Nanobody design against an HTH cro/C1-type protein from Eubacteriales

An exposed leucine near the end of a helix marks the site examined here, on an HTH cro/C1-type domain-containing protein from Eubacteriales. Other nonpolar side chains lie around it, bordered by glutamates and lysines. The binder is a nanobody. All structures and binding changes described are computed predictions, and none has been measured.

Target sequence: MTDSRKLKAVIIEKGFTQDQIAELIGMSSATFSYKLNNKVEFKASEILIISKVLELTTQQTMDIFFAENVENKSTKLSAST

Starting nanobody: QVQLQESGGGLVQAGGSLRLSCAASGSSFILILAGWYRQAPGKEREFVATIVGEDIINYADSVKGRFTISRDNAKNTVYLQMNSLKPEDTAVYYCAVLVRNLRVRRRRLLYWGQGTQVTVSS

Folding the sequences together gives this model.
């Protein structure tokens, strides 16, 4: 659900480390890494805080955190029979 | 350059209340996020509460319903009202603020206060 590459890129662009973001939102670095890599989903409250901290537009927030079935990690194989 | 002044800590009996204040002063900044974090002896620093903008608020589960974070934009001050205090709330409380500096190329800066001791006796 989360576009890991876009989120990592935005964190760096905005001058943060992943550890800094994790601490600010009340999350261990390990848990943040799990959520960033789609092992666990971000909670809605976490998405709102991250979006404000990174000053994301509505579109960026949707593209990063609500990336359902998009080709950011793997392409759905049309011949997956 | 932002300076943080924390106040309001002290010793209180269980069931009591304290209000922490964190005043941000300095030139040419906008306050994006303010938060409270605490560190008990022998433990890692833990999240307590954040306020982002005017109305995006989050609390740690251990303090939800007892603590209230607020901010006064005119004073650039963030408050933590702590009610129904318990001995396990004993810690050094730190405020942290994320500001947008209007003059620096990396326009967001994170500042931490020096901490204020809160001690809750049983």
């Amino acid at each position: 659900m989360t576009d890991s590459r876009k989120l990592k890129a935005v964190i760096i662009e905005k001058g943060f480390t992943q550890d800094q973001i994790a601490e600010l939102i009340g999350m261990s670095s390990a848990t943040f890494s799990y959520k960033l890599n789609n092992k666990v989903e971000f909670k809605a409250s976490e998405i709102l805080i991250i979006s404000k901290v990174l000053e994301l537009t509505t579109q960026q927030t949707m593209d990063i955190f609500f990336a359902e079935n998009v080709e950011n990690k793997s392409t759905k194989l049309s011949a997956s029979t | 350059q932002v300076q943080l002044q924390e106040s309001g800590g002290g010793l209180v009996q269980a069931g009591g209340s304290l209000r922490l204040s964190c005043a941000a002063s300095g030139s040419s900044f906008i306050l994006i996020l303010a938060g409270w974090y605490r560190q008990a002896p022998g433990k890692e620093r833990e999240f307590v509460a954040t306020i982002v903008g005017e109305d995006i608020i989050n609390y740690a589960d251990s303090v939800k319903g007892r603590f209230t974070i607020s901010r006064d934009n005119a004073k650039n001050t963030v408050y933590l009202q702590m009610n129904s205090l318990k001995p396990e709330d004993t810690a050094v409380y730190y405020c942290a603020v994320l500001v947008r500096n209007l003059r620096v190329r990396r326009r967001r800066l994170l500042y931490w206060g020096q901490g204020t001791q809160v001690t809750v006796s049983s």

Numbering is sequential along each chain and follows no antibody scheme. At the start, the nanobody's framework lies along target residues E23 to G26, CDR1 touches L24, CDR2 meets the helix bearing L48 to K52, and CDR3 covers F16, L24, V53 and E55. Edits are always to the nanobody, and each design is made from and compared with the reference, the best sequence so far.

1. V52→L + N58→L is predicted to weaken binding. In the reference, these CDR2 residues rest against the target's K52 and I49, respectively. The variant cannot be placed with confidence, so its contacts are unknown. The leucines may fit poorly against this helix, but their effects cannot be separated.

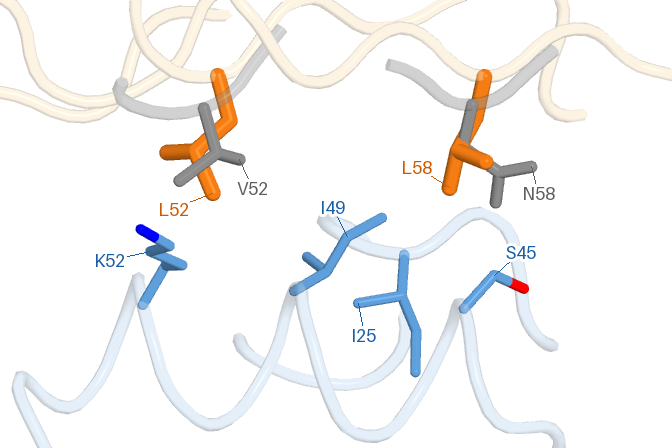
V52→L + N58→L near target I25, S45, I49 and K52, with old side chains in gray, new ones in orange and target residues in blue. These views use one predicted model apiece and draw its polar contacts as dashes; the text follows the consensus of the predictions, so the two can differ.

2. With V52→Y + R108→E, predicted affinity decreases. R108, in CDR3, lies against the target's F16 and forms a salt bridge with E55, although it is also near the like-charged K14. No reliable pose emerges for the variant. Glutamate could repel E55, and tyrosine could be too bulky where valine meets target K52.

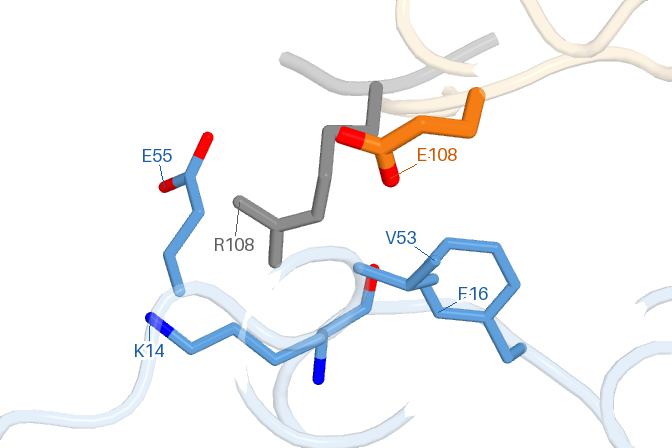
R108→E with target K14, F16, V53 and E55.

3. R100→K gives a design expected to be a weaker binder. This CDR3 arginine also forms a salt bridge with target E55. Lysine keeps the charge, yet the binding pose becomes uncertain, which suggests that arginine's longer reach or its broad hydrogen-bonding tip matters here.

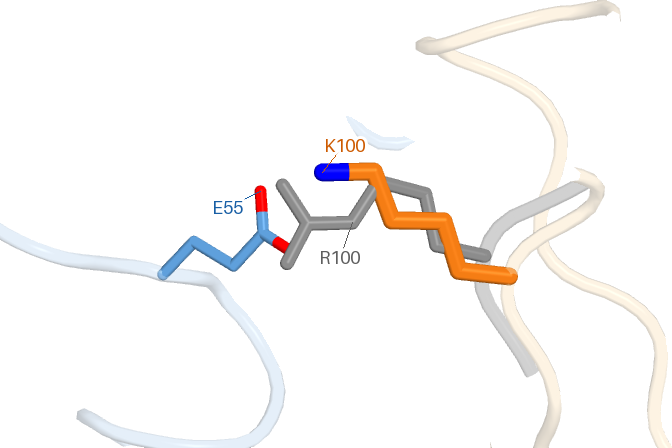
R100→K beside target E55.

4. L33→F + L98→I leaves predicted affinity about the same. In CDR1, F33 keeps the leucine's contact with target L24 and extends to V53. In CDR3, I98 retains target F16 and V53 and adds L24. Elsewhere, nanobody I32 reaches E55 and L110 reaches Q20. The nonpolar patch appears to tolerate this pair, but the added contacts bring no clear benefit, and the starting sequence remains the reference.

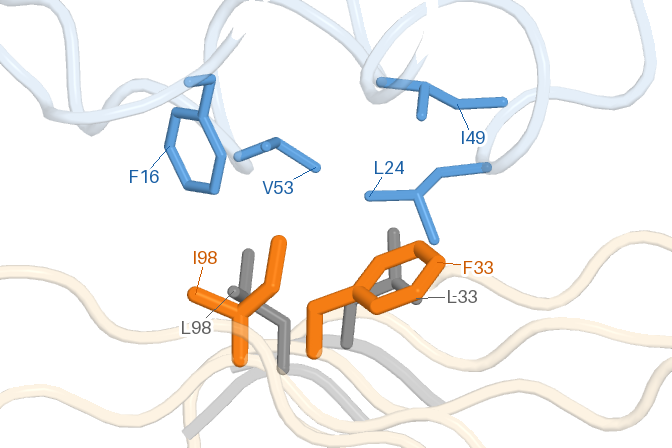
L33→F + L98→I among target F16, L24, I49 and V53.

5. For L98→F + R106→K, the predicted effect is negative. Both positions are in CDR3, where L98 sits against target F16 and V53 and R106 has no persistent contact. The variant's placement is unresolved. Crowding by the aromatic ring at 98 is plausible, although the lysine may contribute.

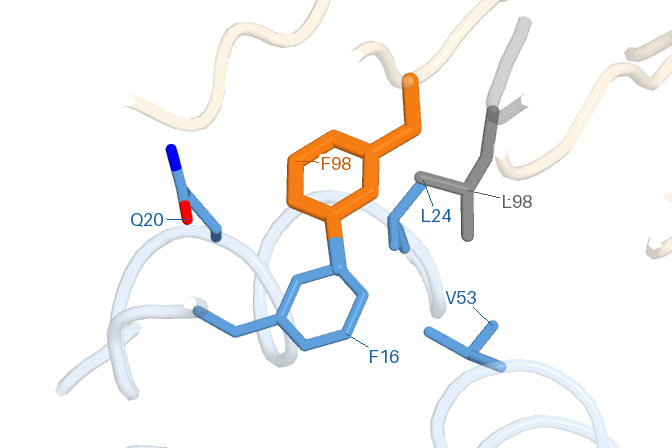
L98→F facing target F16, Q20, L24 and V53.

6. L110→I is predicted to strengthen binding. Leucine at this CDR3 position touches only target L24, whereas isoleucine also meets F16 and Q20. Nanobody L98 gains L24, and I32 and R100 settle against E55, while R108 keeps its salt bridge to E55 but no longer packs against it. The two isomers are equally large, so shape is the likely cause: branching next to the backbone seems to fit this surface better. This design becomes the reference.

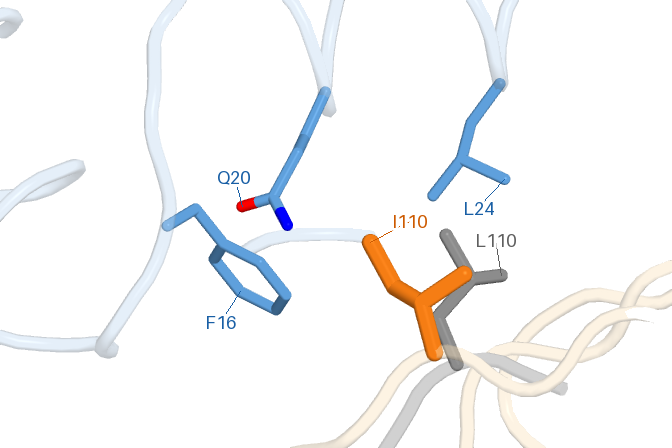
L110→I with target F16, Q20 and L24.

7. L98→H + I110→P is far less likely to bind, by the model. Both original residues cover the target's F16 and L24, and the variant has no dependable pose. Histidine brings polar atoms to a nonpolar patch, while proline shortens the side chain and constrains the CDR3 backbone. Either could account for the loss.

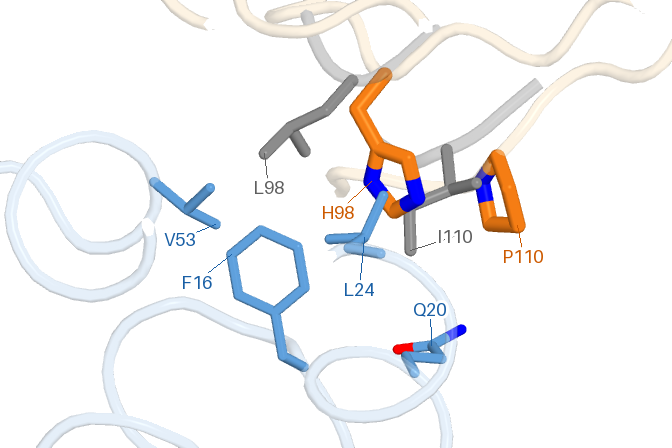
L98→H + I110→P near target F16, Q20, L24 and V53.

8. Predicted affinity decreases sharply with L33→R + N58→A. In the reference, L33 rests on target L24 and N58 only grazes I49. The variant does not settle into a clear position. A charge introduced against L24 seems more disruptive than the loss of a marginal contact, though neither edit is tested alone.

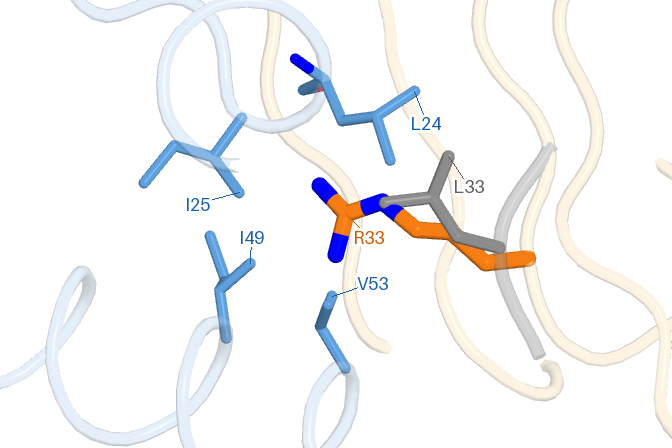
L33→R, laid onto the earlier design's pose, with target L24, I25, I49 and V53.

9. L98→I + R100→P is expected to be a much weaker binder. L98 contacts target F16, L24 and V53, and R100 pairs with E55; the variant's contacts cannot be established. Since isoleucine at 98 is tolerated in design 4, albeit in a different background, suspicion falls on the proline, which cannot form the salt bridge and may distort CDR3.

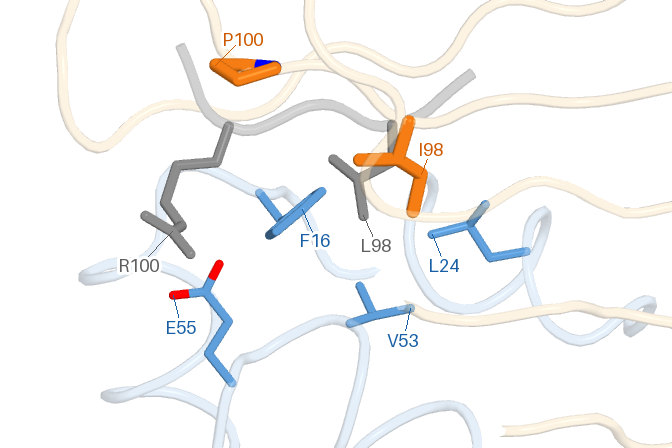
L98→I + R100→P with target F16, L24, V53 and E55.

10. The predicted effect of V52→L + R108→I is negative. L52 keeps target K52 and adds I49, but nanobody I56 loses its own contact with K52. I108 lies against target K14, F16 and E55, removing both the like-charge pairing with K14 and the salt bridge to E55. The bridge may be worth more than the repulsion costs, although leucine at 52, also present in design 1, could share responsibility.

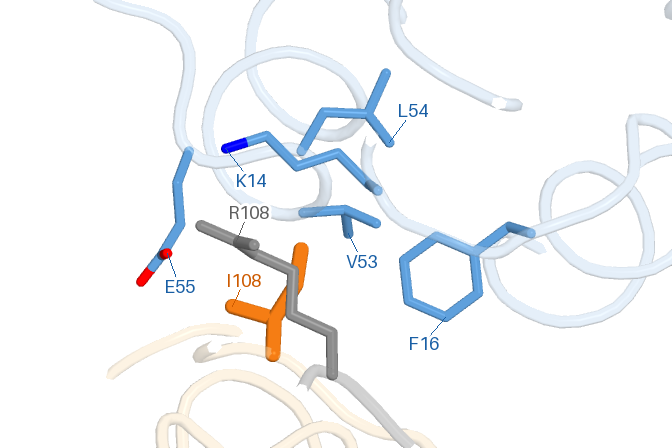
R108→I among target K14, F16, V53, L54 and E55.

11. With R106→G + L109→R, predicted affinity increases. Neither CDR3 position makes lasting contact with the target before or after, so the contacts do not explain the gain. An effect on loop conformation is possible, since glycine permits backbone angles that arginine disfavors. Both edits join the reference.

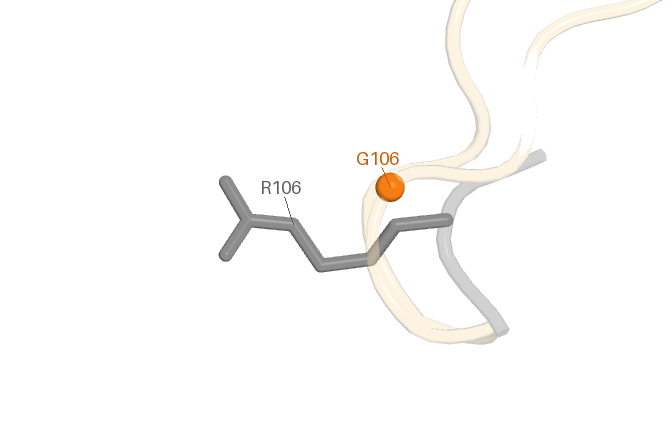
R106→G, with no target residue close enough to be drawn.

12. I57→L + R105→P is more likely to bind, by the model. Position 57 in CDR2 and position 105 in CDR3 both stay clear of the target, but nanobody N58 now rests against I49. The leucine may adjust its neighbor, or the proline may steady CDR3; any such effect would be indirect. The pair is carried forward.

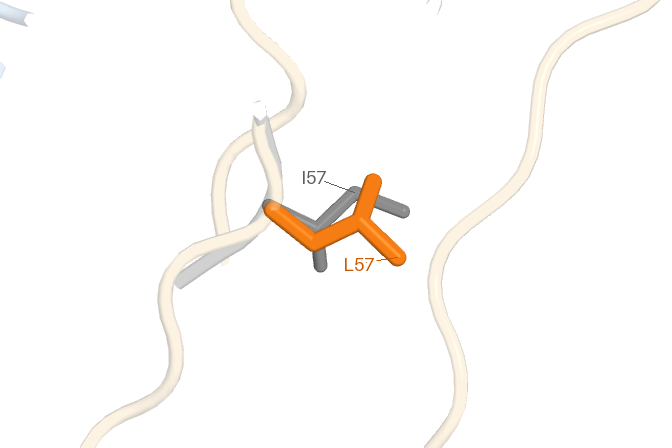
I57→L, with no target residue near enough to be shown.

13. I32→F + I110→K is predicted to weaken binding greatly. In the reference, I32 in CDR1 touches target V53 and E55, and I110 covers F16, Q20 and L24. No trustworthy arrangement is found for the variant. Lysine would put a charge on a largely nonpolar surface, and the larger ring at 32 may add crowding.

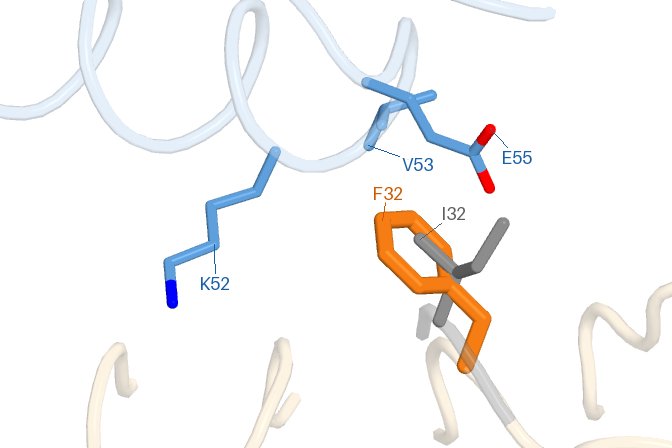
I32→F near target K52, V53 and E55.

14. Predicted affinity decreases steeply with I110→L, which restores the starting residue. Leucine again touches only target L24, giving up F16 and Q20. Nanobody L98 loses L24, R100 no longer packs against E55, and R108 shifts its packing from F16 to E55. This single edit largely reverses the contact changes of design 6, supporting the inference that isoleucine helps seat its neighbors too.

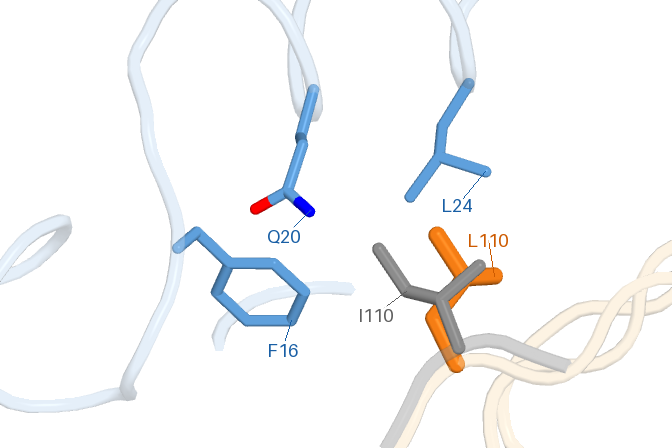
I110→L with target F16, Q20 and L24.

15. I32→L + I110→V is expected to be a weaker binder. V110 retains target F16 and L24 but not Q20, and L32 retains E55 but not V53. Nanobody L33 picks up V53, while N58 loses I49 and L98 loses L24. Valine branches like isoleucine but is a carbon shorter, so branching alone may not suffice, though the edit at 32 confounds the comparison.

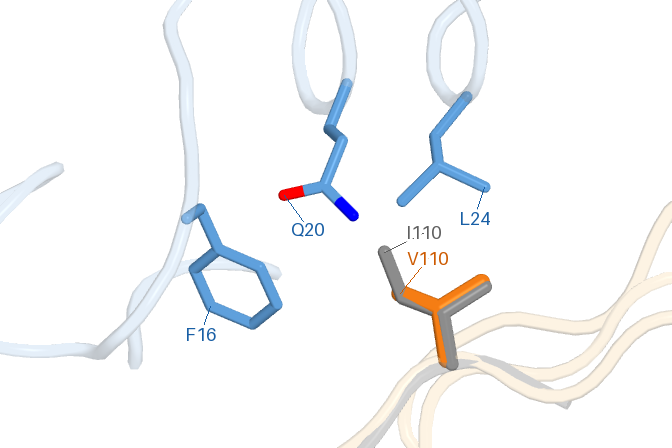
I110→V facing target F16, Q20 and L24.

16. L33→A has a strongly negative predicted effect. Alanine no longer holds contact with target L24, and the loss spreads, as nanobody I110 also leaves L24 and I32 leaves V53. Together with the tolerated phenylalanine of design 4, this suggests that position 33 needs nonpolar bulk to support the surrounding interface.

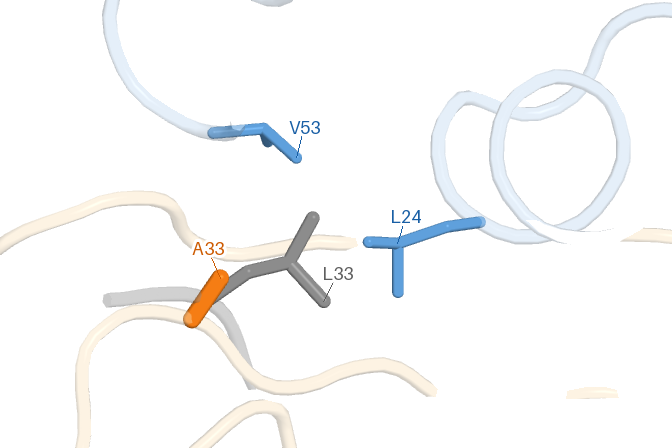
L33→A beside target L24 and V53.

The best sequence overall is design 12, which carries I57→L + R105→P + R106→G + L109→R + L110→I. It has a confidently modelled interface and is predicted to bind far more strongly than the starting nanobody.

Final nanobody: QVQLQESGGGLVQAGGSLRLSCAASGSSFILILAGWYRQAPGKEREFVATIVGEDILNYADSVKGRFTISRDNAKNTVYLQMNSLKPEDTAVYYCAVLVRNLRVPGRRRIYWGQGTQVTVSS

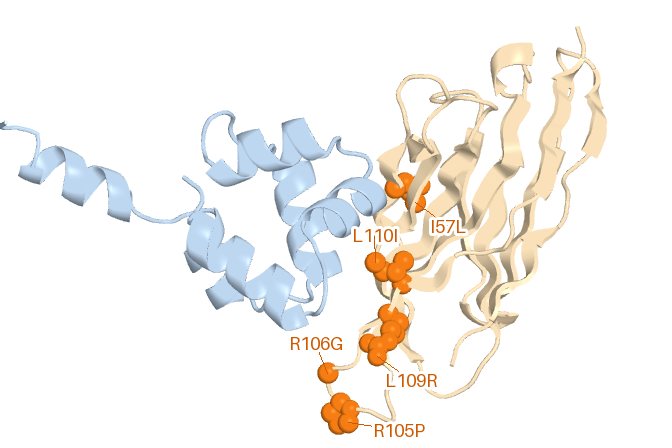
The final complex, with the target in pale blue, the nanobody in pale orange and the side chains that differ from the start as orange spheres.

For this target, the predictions favor closely fitted nonpolar side chains over its F16, L24 and V53, supplied by nanobody I32, L33, L98 and I110. The clearest preferences are isoleucine over leucine at 110 and leucine over alanine at 33. At the edge of this patch, they favor arginines that pair with target E55, with firmer evidence for R100 than for R108.

The rest of the modelled interface comes from CDR2 and the framework. Nanobody V52, I56 and N58 cover the target's L48, I49 and K52. In the framework, Y37 hydrogen-bonds to the backbone of target L24, F47 lies on I25 and G26, and R45 and W112 meet E23, the former through a salt bridge. These framework residues are never varied, so their preferences remain untested.

The predictions disfavor designs that put charged or polar residues on the nonpolar patch, proline at 100 or 110, or larger side chains at 52, although that evidence comes from paired edits. Loop positions outside the interface are worth exploring, but additional contacts alone do not ensure higher predicted affinity.